Designing a minibinder against a DB domain protein from Opisthorchis felineus

The surface covered by the binder was mostly helical, a patch of hydrophobic side chains mixed with polar and charged ones. It belonged to a protein from the liver fluke Opisthorchis felineus that contains a DB domain, of unknown function. Every structure and binding effect here was computed, and however plausible, none was measured.

The target sequence, possibly just one domain of the protein: MSRFIILVTAVLLNEAVSQNIFDYRACMRGCQIRDSYLCLVICSVDEKQRCATRYSQNLRAKLRCLNAAYDDCVAWPTNYADFFTMCNTVFIDGGKLR

The starting binder, 91 residues long: KKERKKRLEEMLAILQELLKAFTKGDSIKDYYEVFEARSDNDPDAAPLAVALKEFKKHVEKIKDEDEQHKKMIEFIKEMIDYLERQIKELD

In silico complex, binder last:
């Protein structure tokens, strides 16, 4: 097997792990390691946008996507007081998921 | 895109002025309002506006006023650093 195939495989596996296994949760864990509140917010807004874009034509799928992300967000182990209010702002937009 | 880079540079300038005003104890209301208005039309800025708003709520619970001020300055600097990196990636 040539060195080119090994290199391409390693690059593709690295991207697949970043994209498919570590979606929202991987982003949040990386931010937690860095101890960055801003990073956690960016992960959450990015996930909200992905849900809205990916399921723009399917409201039920969009709401399931947003609700799953919201559940992960409010349960996230952090030292920030009332972290759930950020989750509400990002995923609920001042109301409740429907 | 060149328009996206320009918008990020404008957001960065607003945050730099916010940092200066906050450090001097000047009114920050105008800078915060401009930043919020820009964020409504820019997906790159919306996370920063949310982060600033919600982080202020967290910091307000810190009893030591000097620590509150220090934490907010550090946070605004983190936002500036983040925008600088985003702009560099568009080169």
């Amino acid at each position: 097997m040539s060195r080119f195939i090994i290199l391409v495989t390693a690059v593709l596996l690295n991207e697949a792990v970043s994209q498919n296994i570590f979606d929202y949760r991987a982003c949040m864990r990386g931010c937690q390691i860095r101890d960055s509140y801003l990073c956690l917010v960016i992960c959450s807004v990015d996930e909200k946008q992905r849900c809205a874009t990916r399921y723009s034509q399917n409201l039920r799928a969009k709401l399931r996507c947003l609700n799953a992300a919201y559940d992960d967000c409010v349960a996230w182990p952090t030292n920030y007081a009332d972290f759930f209010t950020m989750c509400n702002t990002v995923f609920i937009d001042g109301g409740k998921l429907r | 895109k060149k328009e996206r880079k320009k918008r990020l540079e404008e957001m960065l300038a607003i945050l730099q002025e916010l940092l200066k005003a906050f450090t001097k104890g000047d009114s920050i209301k105008d800078y915060y309002e401009v930043f919020e208005a820009r964020s409504d039309n820019d997906p790159d800025a919306a996370p920063l506006a949310v982060a600033l708003k919600e982080f202020k709520k967290h910091v307000e619970k810190i009893k030591d006023e000097d620590e509150q001020h220090k934490k907010m300055i550090e946070f605004i600097k983190e936002m500036i650093d983040y925008l600088e990196r985003q702009i560099k990636e568009l080169d």

At the outset, the binder's third and fourth helices lay across the target's Y37, L38, V41, I42 and V45 and reached over to its T85, M86 and T89. A script chose mutations in the binder, and each trial was built on and compared with the parent sequence, the best design up to that point.

The first trial changed A to E at position 51, in the third helix, and E to G at position 78, in the fourth. A51 had rested on the target's V41, while E78 had hydrogen-bonded to its S36 and touched L38. Against the target, the pair made for a far worse predicted binder. No reliable bound arrangement emerged. A charge beside valine could have been costly, as could a helix-weakening glycine.

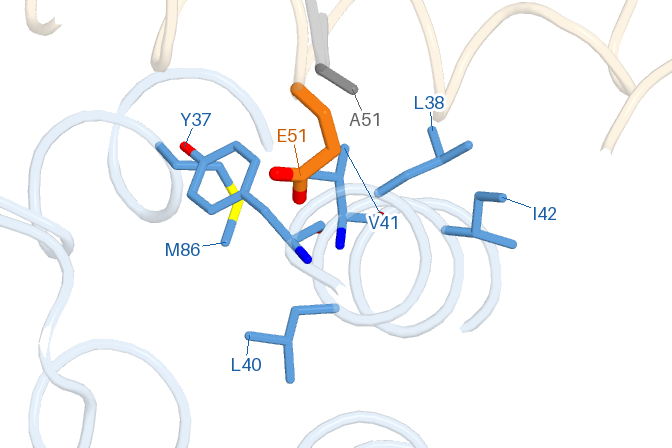
A to E at position 51, overlaid on the parent's pose near target Y37, L38 and V41, with the old side chain gray, the new one orange and the target blue. Throughout, dashed lines are the polar contacts of just the one model drawn; only those that persist from model to model count as bonds in the text.

The second trial changed A to E at position 46, in the third helix, where alanine had made no steady contact. With this mutation engineered in, the target was predicted to find the binder a far tighter partner. E46 lay against the target's V45 and formed a salt bridge with its K48, so the longer, acidic side chain probably reached a charge that alanine could not. This became the parent sequence.

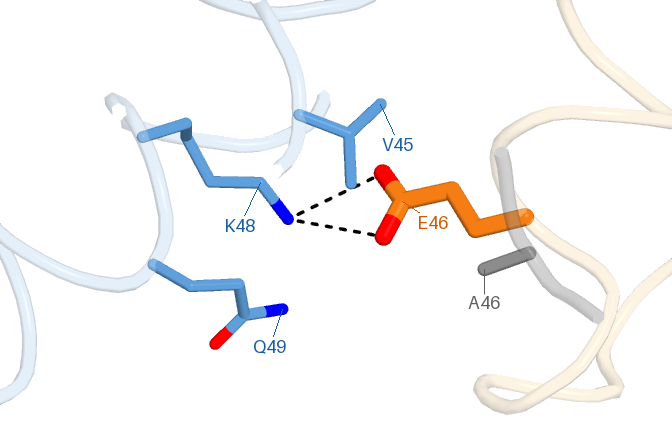
A to E at position 46, with target V45, K48 and Q49.

Next came V to I at position 50 and A to R at position 51. V50 had nestled against the target's V41, T89 and V90, and A51 against its Y37 and V41. After these mutations, the binder was expected to bind far more loosely. It found no convincing pose, perhaps because one or both larger side chains crowded a close fit.

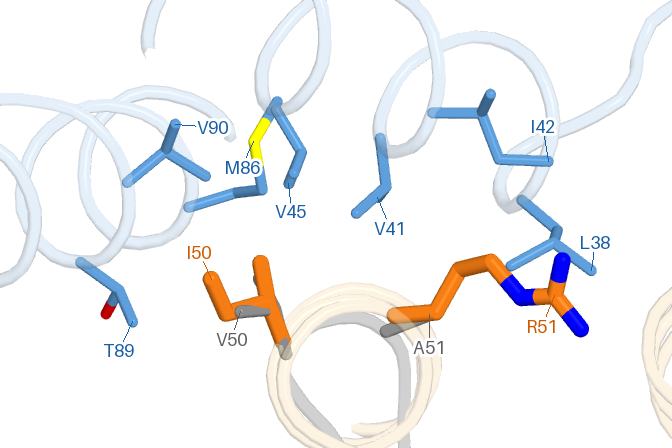
V to I at position 50 and A to R at position 51, overlaid on the parent's pose near target V41, T89 and V90.

The fourth trial changed E to V at position 54. This third-helix glutamate had hydrogen-bonded to the target's T85 and T89 and touched Y37, T85 and M86. Valine made for a far worse binder in the prediction. It still met Y37 and M86 but could not hydrogen-bond to the threonines, which likely explained the loss.

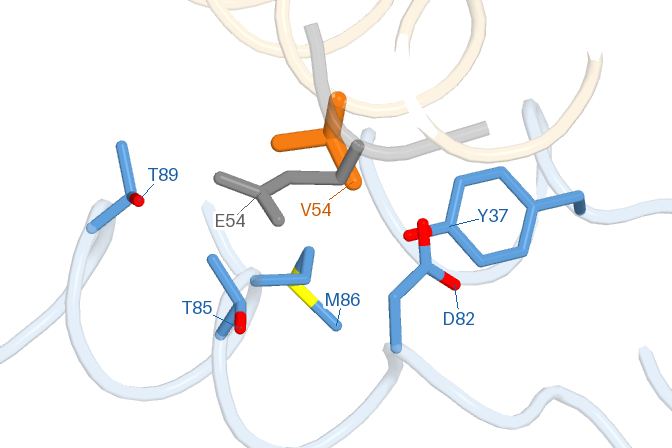
E to V at position 54, with target Y37, T85, M86 and T89.

Next door, F went to K at position 55, replacing a ring that had leaned on the target's Y37. The target was predicted to find this version a tighter partner. K55 only grazed Y37, but the binder's P43 backbone and E46 gained hydrogen bonds to the target's Q49, and its V50 reached V45. The ring was apparently dispensable, and removing it may have let the binder settle differently. The mutation was kept.

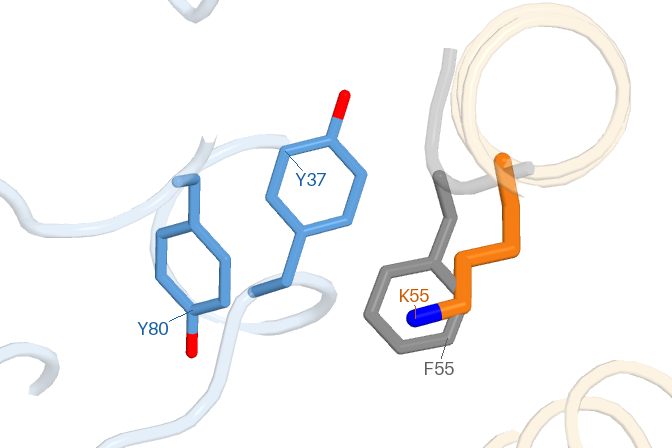
F to K at position 55, with target Y37 and Y80.

The sixth trial combined F to M at position 35, in the second helix, with Q to E at position 86, in the fourth. Neither old residue had steadily touched the target. Afterward, the binder was expected to bind tighter, and both mutations were carried forward. M35 stayed out of contact, while E86 lay along the target's R34 and formed a salt bridge with it. Elsewhere, the binder's R7 paired with the target's D46, M11 met I42 and L48 met L38, though some contacts with Q49, V45 and Y37 lapsed. The new charge pairs were a plausible cause, but neither mutation was tested alone.

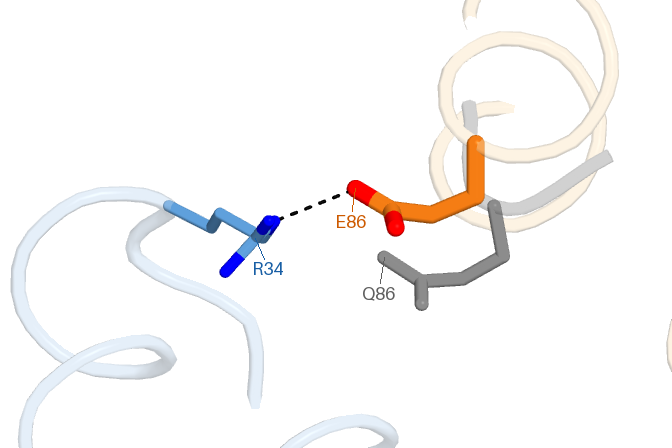
Q to E at position 86, with the old binder overlaid on the new pose beside target R34.

Then came F to L at position 75, where the fourth helix had placed a ring against the target's Y37. This made for a far worse predicted binder. L75 had no lasting contact, and although the binder's E54 and K55 now touched Y37, they apparently could not substitute for the ring's reach and broad face.

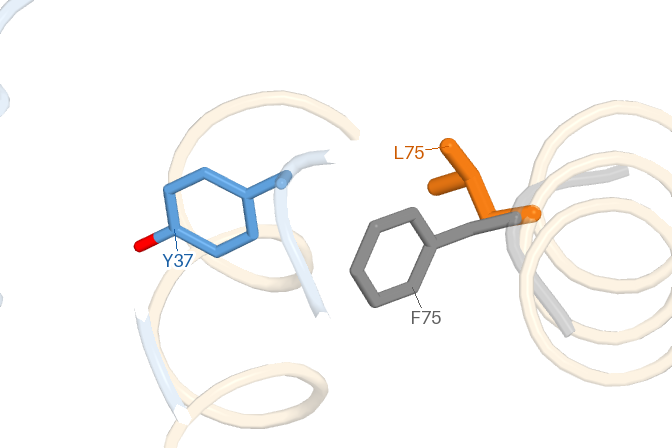
F to L at position 75, with target Y37.

The eighth trial changed E to L at position 46 and Y to L at position 82. E46 had engaged the target's V45, K48 and Q49, while Y82, in the fourth helix, had spread across its R34, S36, L38 and C39. With both leucines in place, the target was expected to find the binder a far looser partner. No dependable pose formed. Losing either the salt bridge or the wide aromatic surface might have been enough.

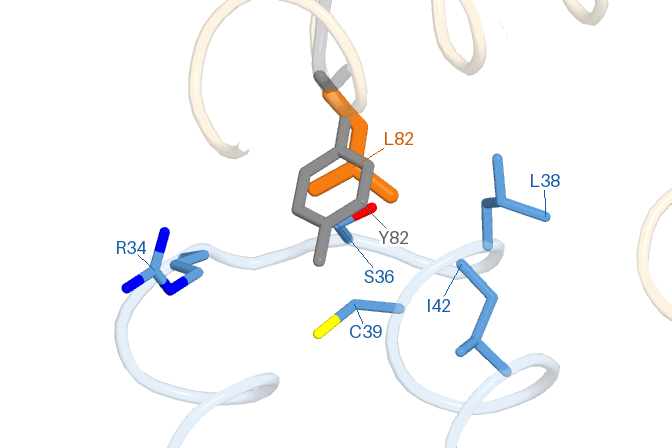
Y to L at position 82, with target R34, S36, L38 and C39.

The ninth trial paired E to I at position 54 with E to K at position 65. E54 had held its hydrogen bonds to the target's T85 and T89; E65, in the fourth helix, had made no steady contact. After the change, the modelled binder bound more loosely. I54 touched the target's D82, T85 and M86, K65 stayed clear, and the binder's H58 gained a hydrogen bond to D82. As with valine, hydrophobic contact seemed a poor replacement for bonds to the threonines.

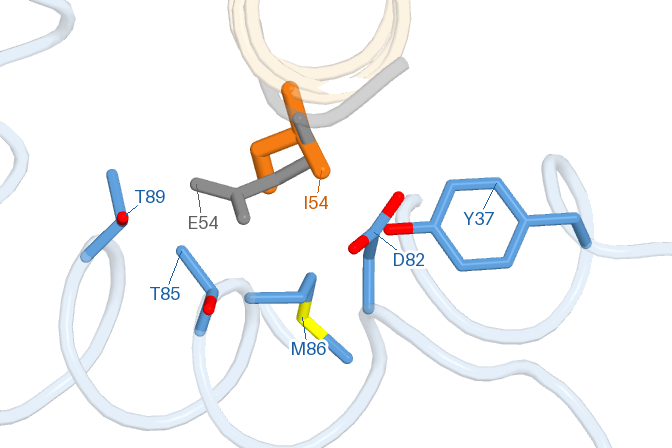
E to I at position 54, with target D82, T85, M86 and T89.

The tenth trial changed V to Y at position 50 and Y to F at position 82. V50 had sat against the target's V41, T89 and V90, and Y82 against its R34, S36, L38 and C39. Together the mutations made for a worse predicted binder. F82 kept the same neighbors, while Y50 traded V41 for V45. The bulky ring may have fitted poorly, though the hydroxyl lost at position 82 could also have mattered.

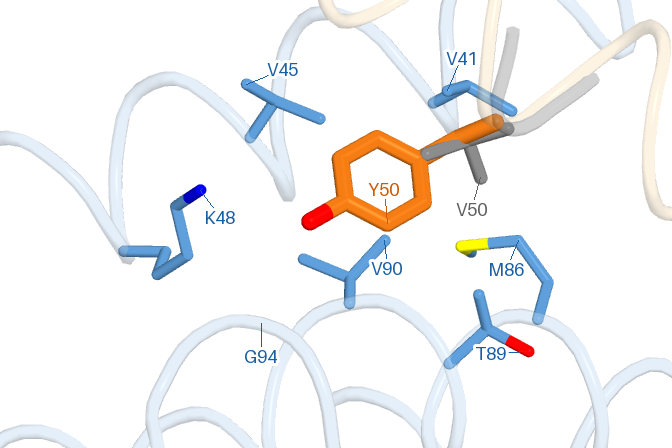
V to Y at position 50, with target V41, V45, T89 and V90.

Next were P to D at position 47 and R to H at position 85. P47, in the third helix, had rested on the target's I42 and V45, while R85, in the fourth, had only brushed R34. The target was predicted to find the result a far looser partner. The complex had no well-defined arrangement. A charge pressed against hydrophobic residues was the likelier culprit, though the histidine could not be cleared.

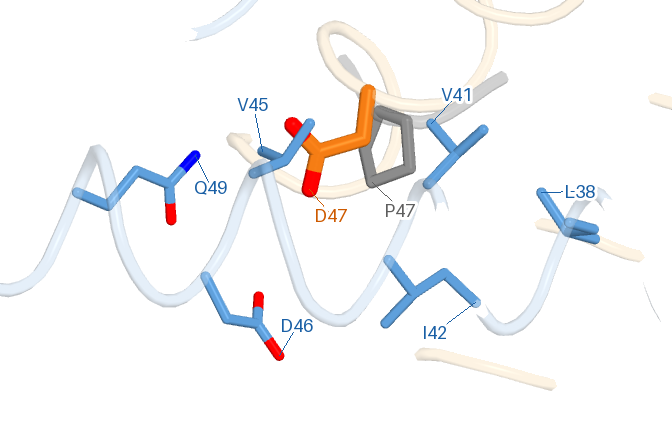
P to D at position 47, overlaid on the parent's pose near target I42, V45 and D46.

The twelfth trial changed E to K at position 54 and Y to Q at position 82, replacing the partner of the target's two threonines and the ring over its R34, S36, L38 and C39. After this, the binder was expected to bind far more loosely. No trustworthy pose remained, plausibly because both ends of that set of contacts were disturbed at once.

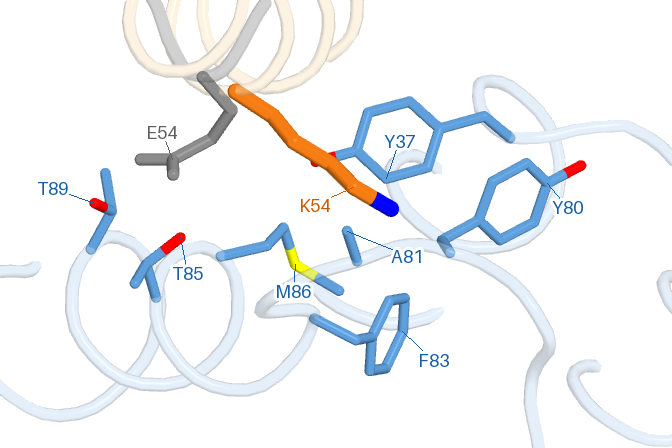
E to K at position 54, overlaid on the parent's pose near target T85, M86 and T89.

Then L went to I at position 83, a fourth-helix residue that had touched the target's L38. This made for an essentially unchanged binder in the prediction. I83 also touched L38, suggesting that a similarly sized hydrophobic residue could do the same job. The parent sequence kept its leucine.

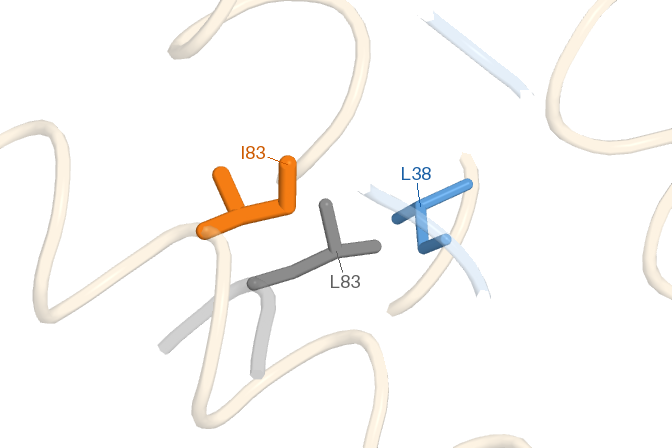
L to I at position 83, with target L38.

The fourteenth trial changed L to F at position 83, again replacing the leucine against the target's L38. The target was predicted to find this binder a looser partner. F83 reached both L38 and I42, but the binder's L48, F75 and Y82 lost their contacts with the target's L38, Y37 and R34, respectively. The larger ring probably displaced its neighbors.

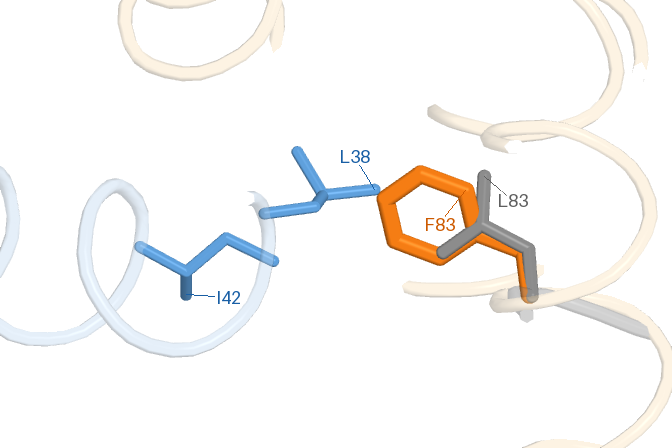
L to F at position 83, with the old binder overlaid on the new pose beside target L38 and I42.

Next came K to L at position 57 and E to M at position 86. K57, in the third helix, had grazed the target's T89, and E86 had paired with its R34. After these mutations, predicted binding was far looser. Neither new residue held a contact. The binder's E78 regained the target's S36 and L38, but the contacts made by binder R7, M11 and L48 vanished. They had arrived together with E86, hinting that its salt bridge helped set the pose.

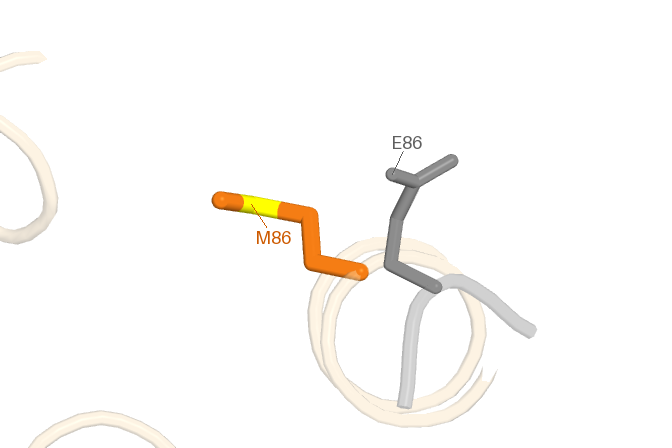
E to M at position 86, with the old binder overlaid on the new pose and no target residue close enough to draw.

The sixteenth trial changed K to N at position 1, at the chain's tip, and A to L at position 21, in the first helix. Neither residue had steadily touched the target. The pair made for a better predicted binder and entered the parent sequence. The new residues also stayed off the target, so the contacts did not explain the gain.

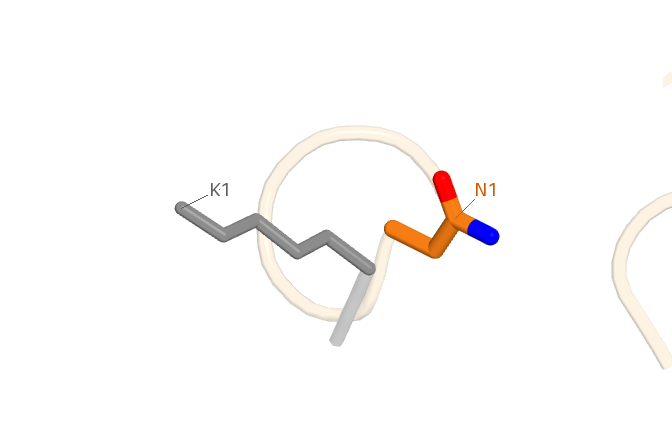
K to N at position 1, with no target residue close enough to draw.

Then came L to F at position 48 and V to M at position 50, both in the third helix. L48 had touched the target's L38, and V50 its V41, T89 and V90. With these built in, the target was expected to find the binder a far looser partner. F48 shifted to I42, M50 touched V45 and V90, and the binder's R7 and M11 lost their contacts. Extra bulk at one or both positions likely shifted the fit.

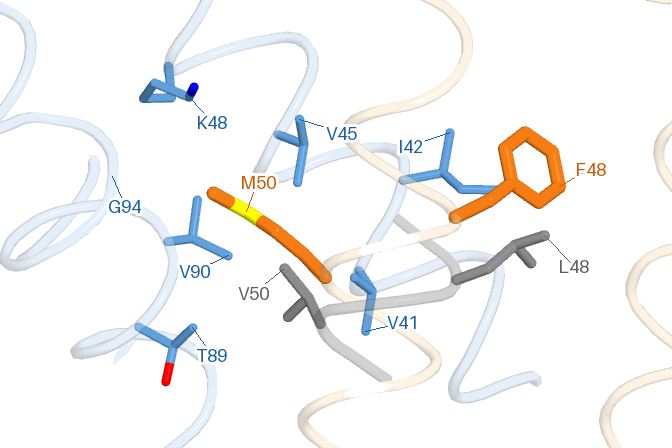
L to F at position 48 and V to M at position 50, with target V41, I42, V45 and V90.

The eighteenth trial changed R to L at position 7 and Y to F at position 82. R7, in the first helix, had formed a salt bridge with the target's D46, and Y82 had covered its R34, S36, L38 and C39. Afterward, the modelled binder bound more loosely. F82 preserved those contacts, while L7 made none. The broken salt bridge was the simplest explanation, although both designs carrying F82 had fared worse.

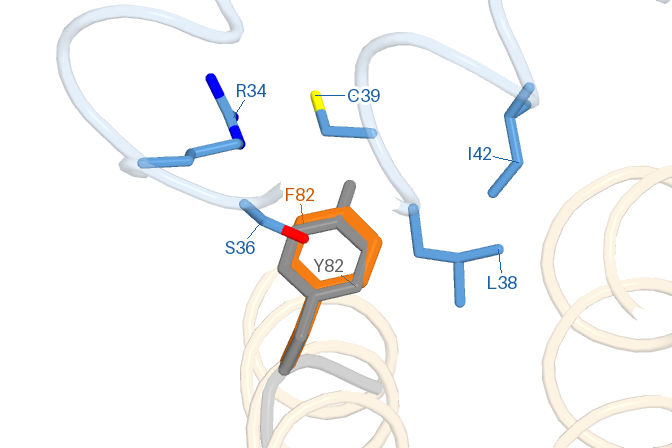
Y to F at position 82, with target R34, S36, L38 and C39.

The best design overall came from the sixteenth trial and carried N1, L21, M35, E46, K55 and E86. It was predicted to bind far better than the starting design, with a confidently modelled interface.

Its sequence: NKERKKRLEEMLAILQELLKLFTKGDSIKDYYEVMEARSDNDPDAEPLAVALKEKKKHVEKIKDEDEQHKKMIEFIKEMIDYLEREIKELD

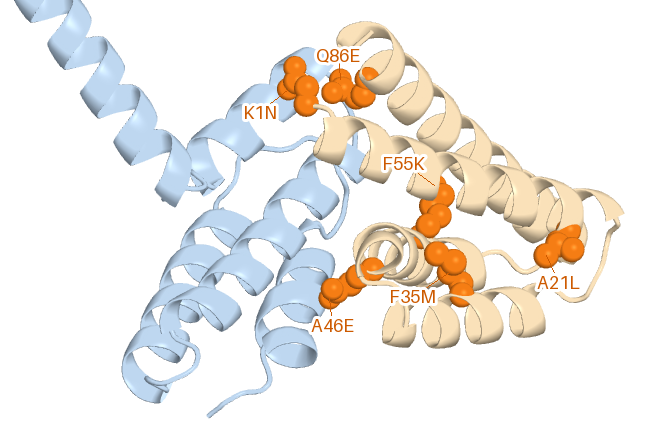
The whole final complex, with the target pale blue, the binder pale orange and the side chains that differ from the start as orange spheres.

In the end, the predictions favored a snug hydrophobic center. On the binder, that meant P47 against the target's I42 and V45, a compact V50 against V41, T89 and V90, and a small A51 beside Y37. The target's L38 was covered by binder L48, M79 and L83, with isoleucine serving about equally at position 83. Aromatic rings were favored at position 75, against the target's Y37, and at position 82, across its R34, S36, L38 and C39, but position 55 did better with lysine.

Around that center, the predictions favored matched polar partners: binder E46 for the target's K48, E86 for R34, R7 for D46, and E54 for the hydroxyls of T85 and T89. They disfavored replacing those partners with hydrophobic residues, shrinking the ring at position 75 or enlarging position 83. Added bulk at positions 48, 50 and 51, charge at 47 or 51, and substitutions at 82 also looked best avoided, though that evidence came only from paired mutations.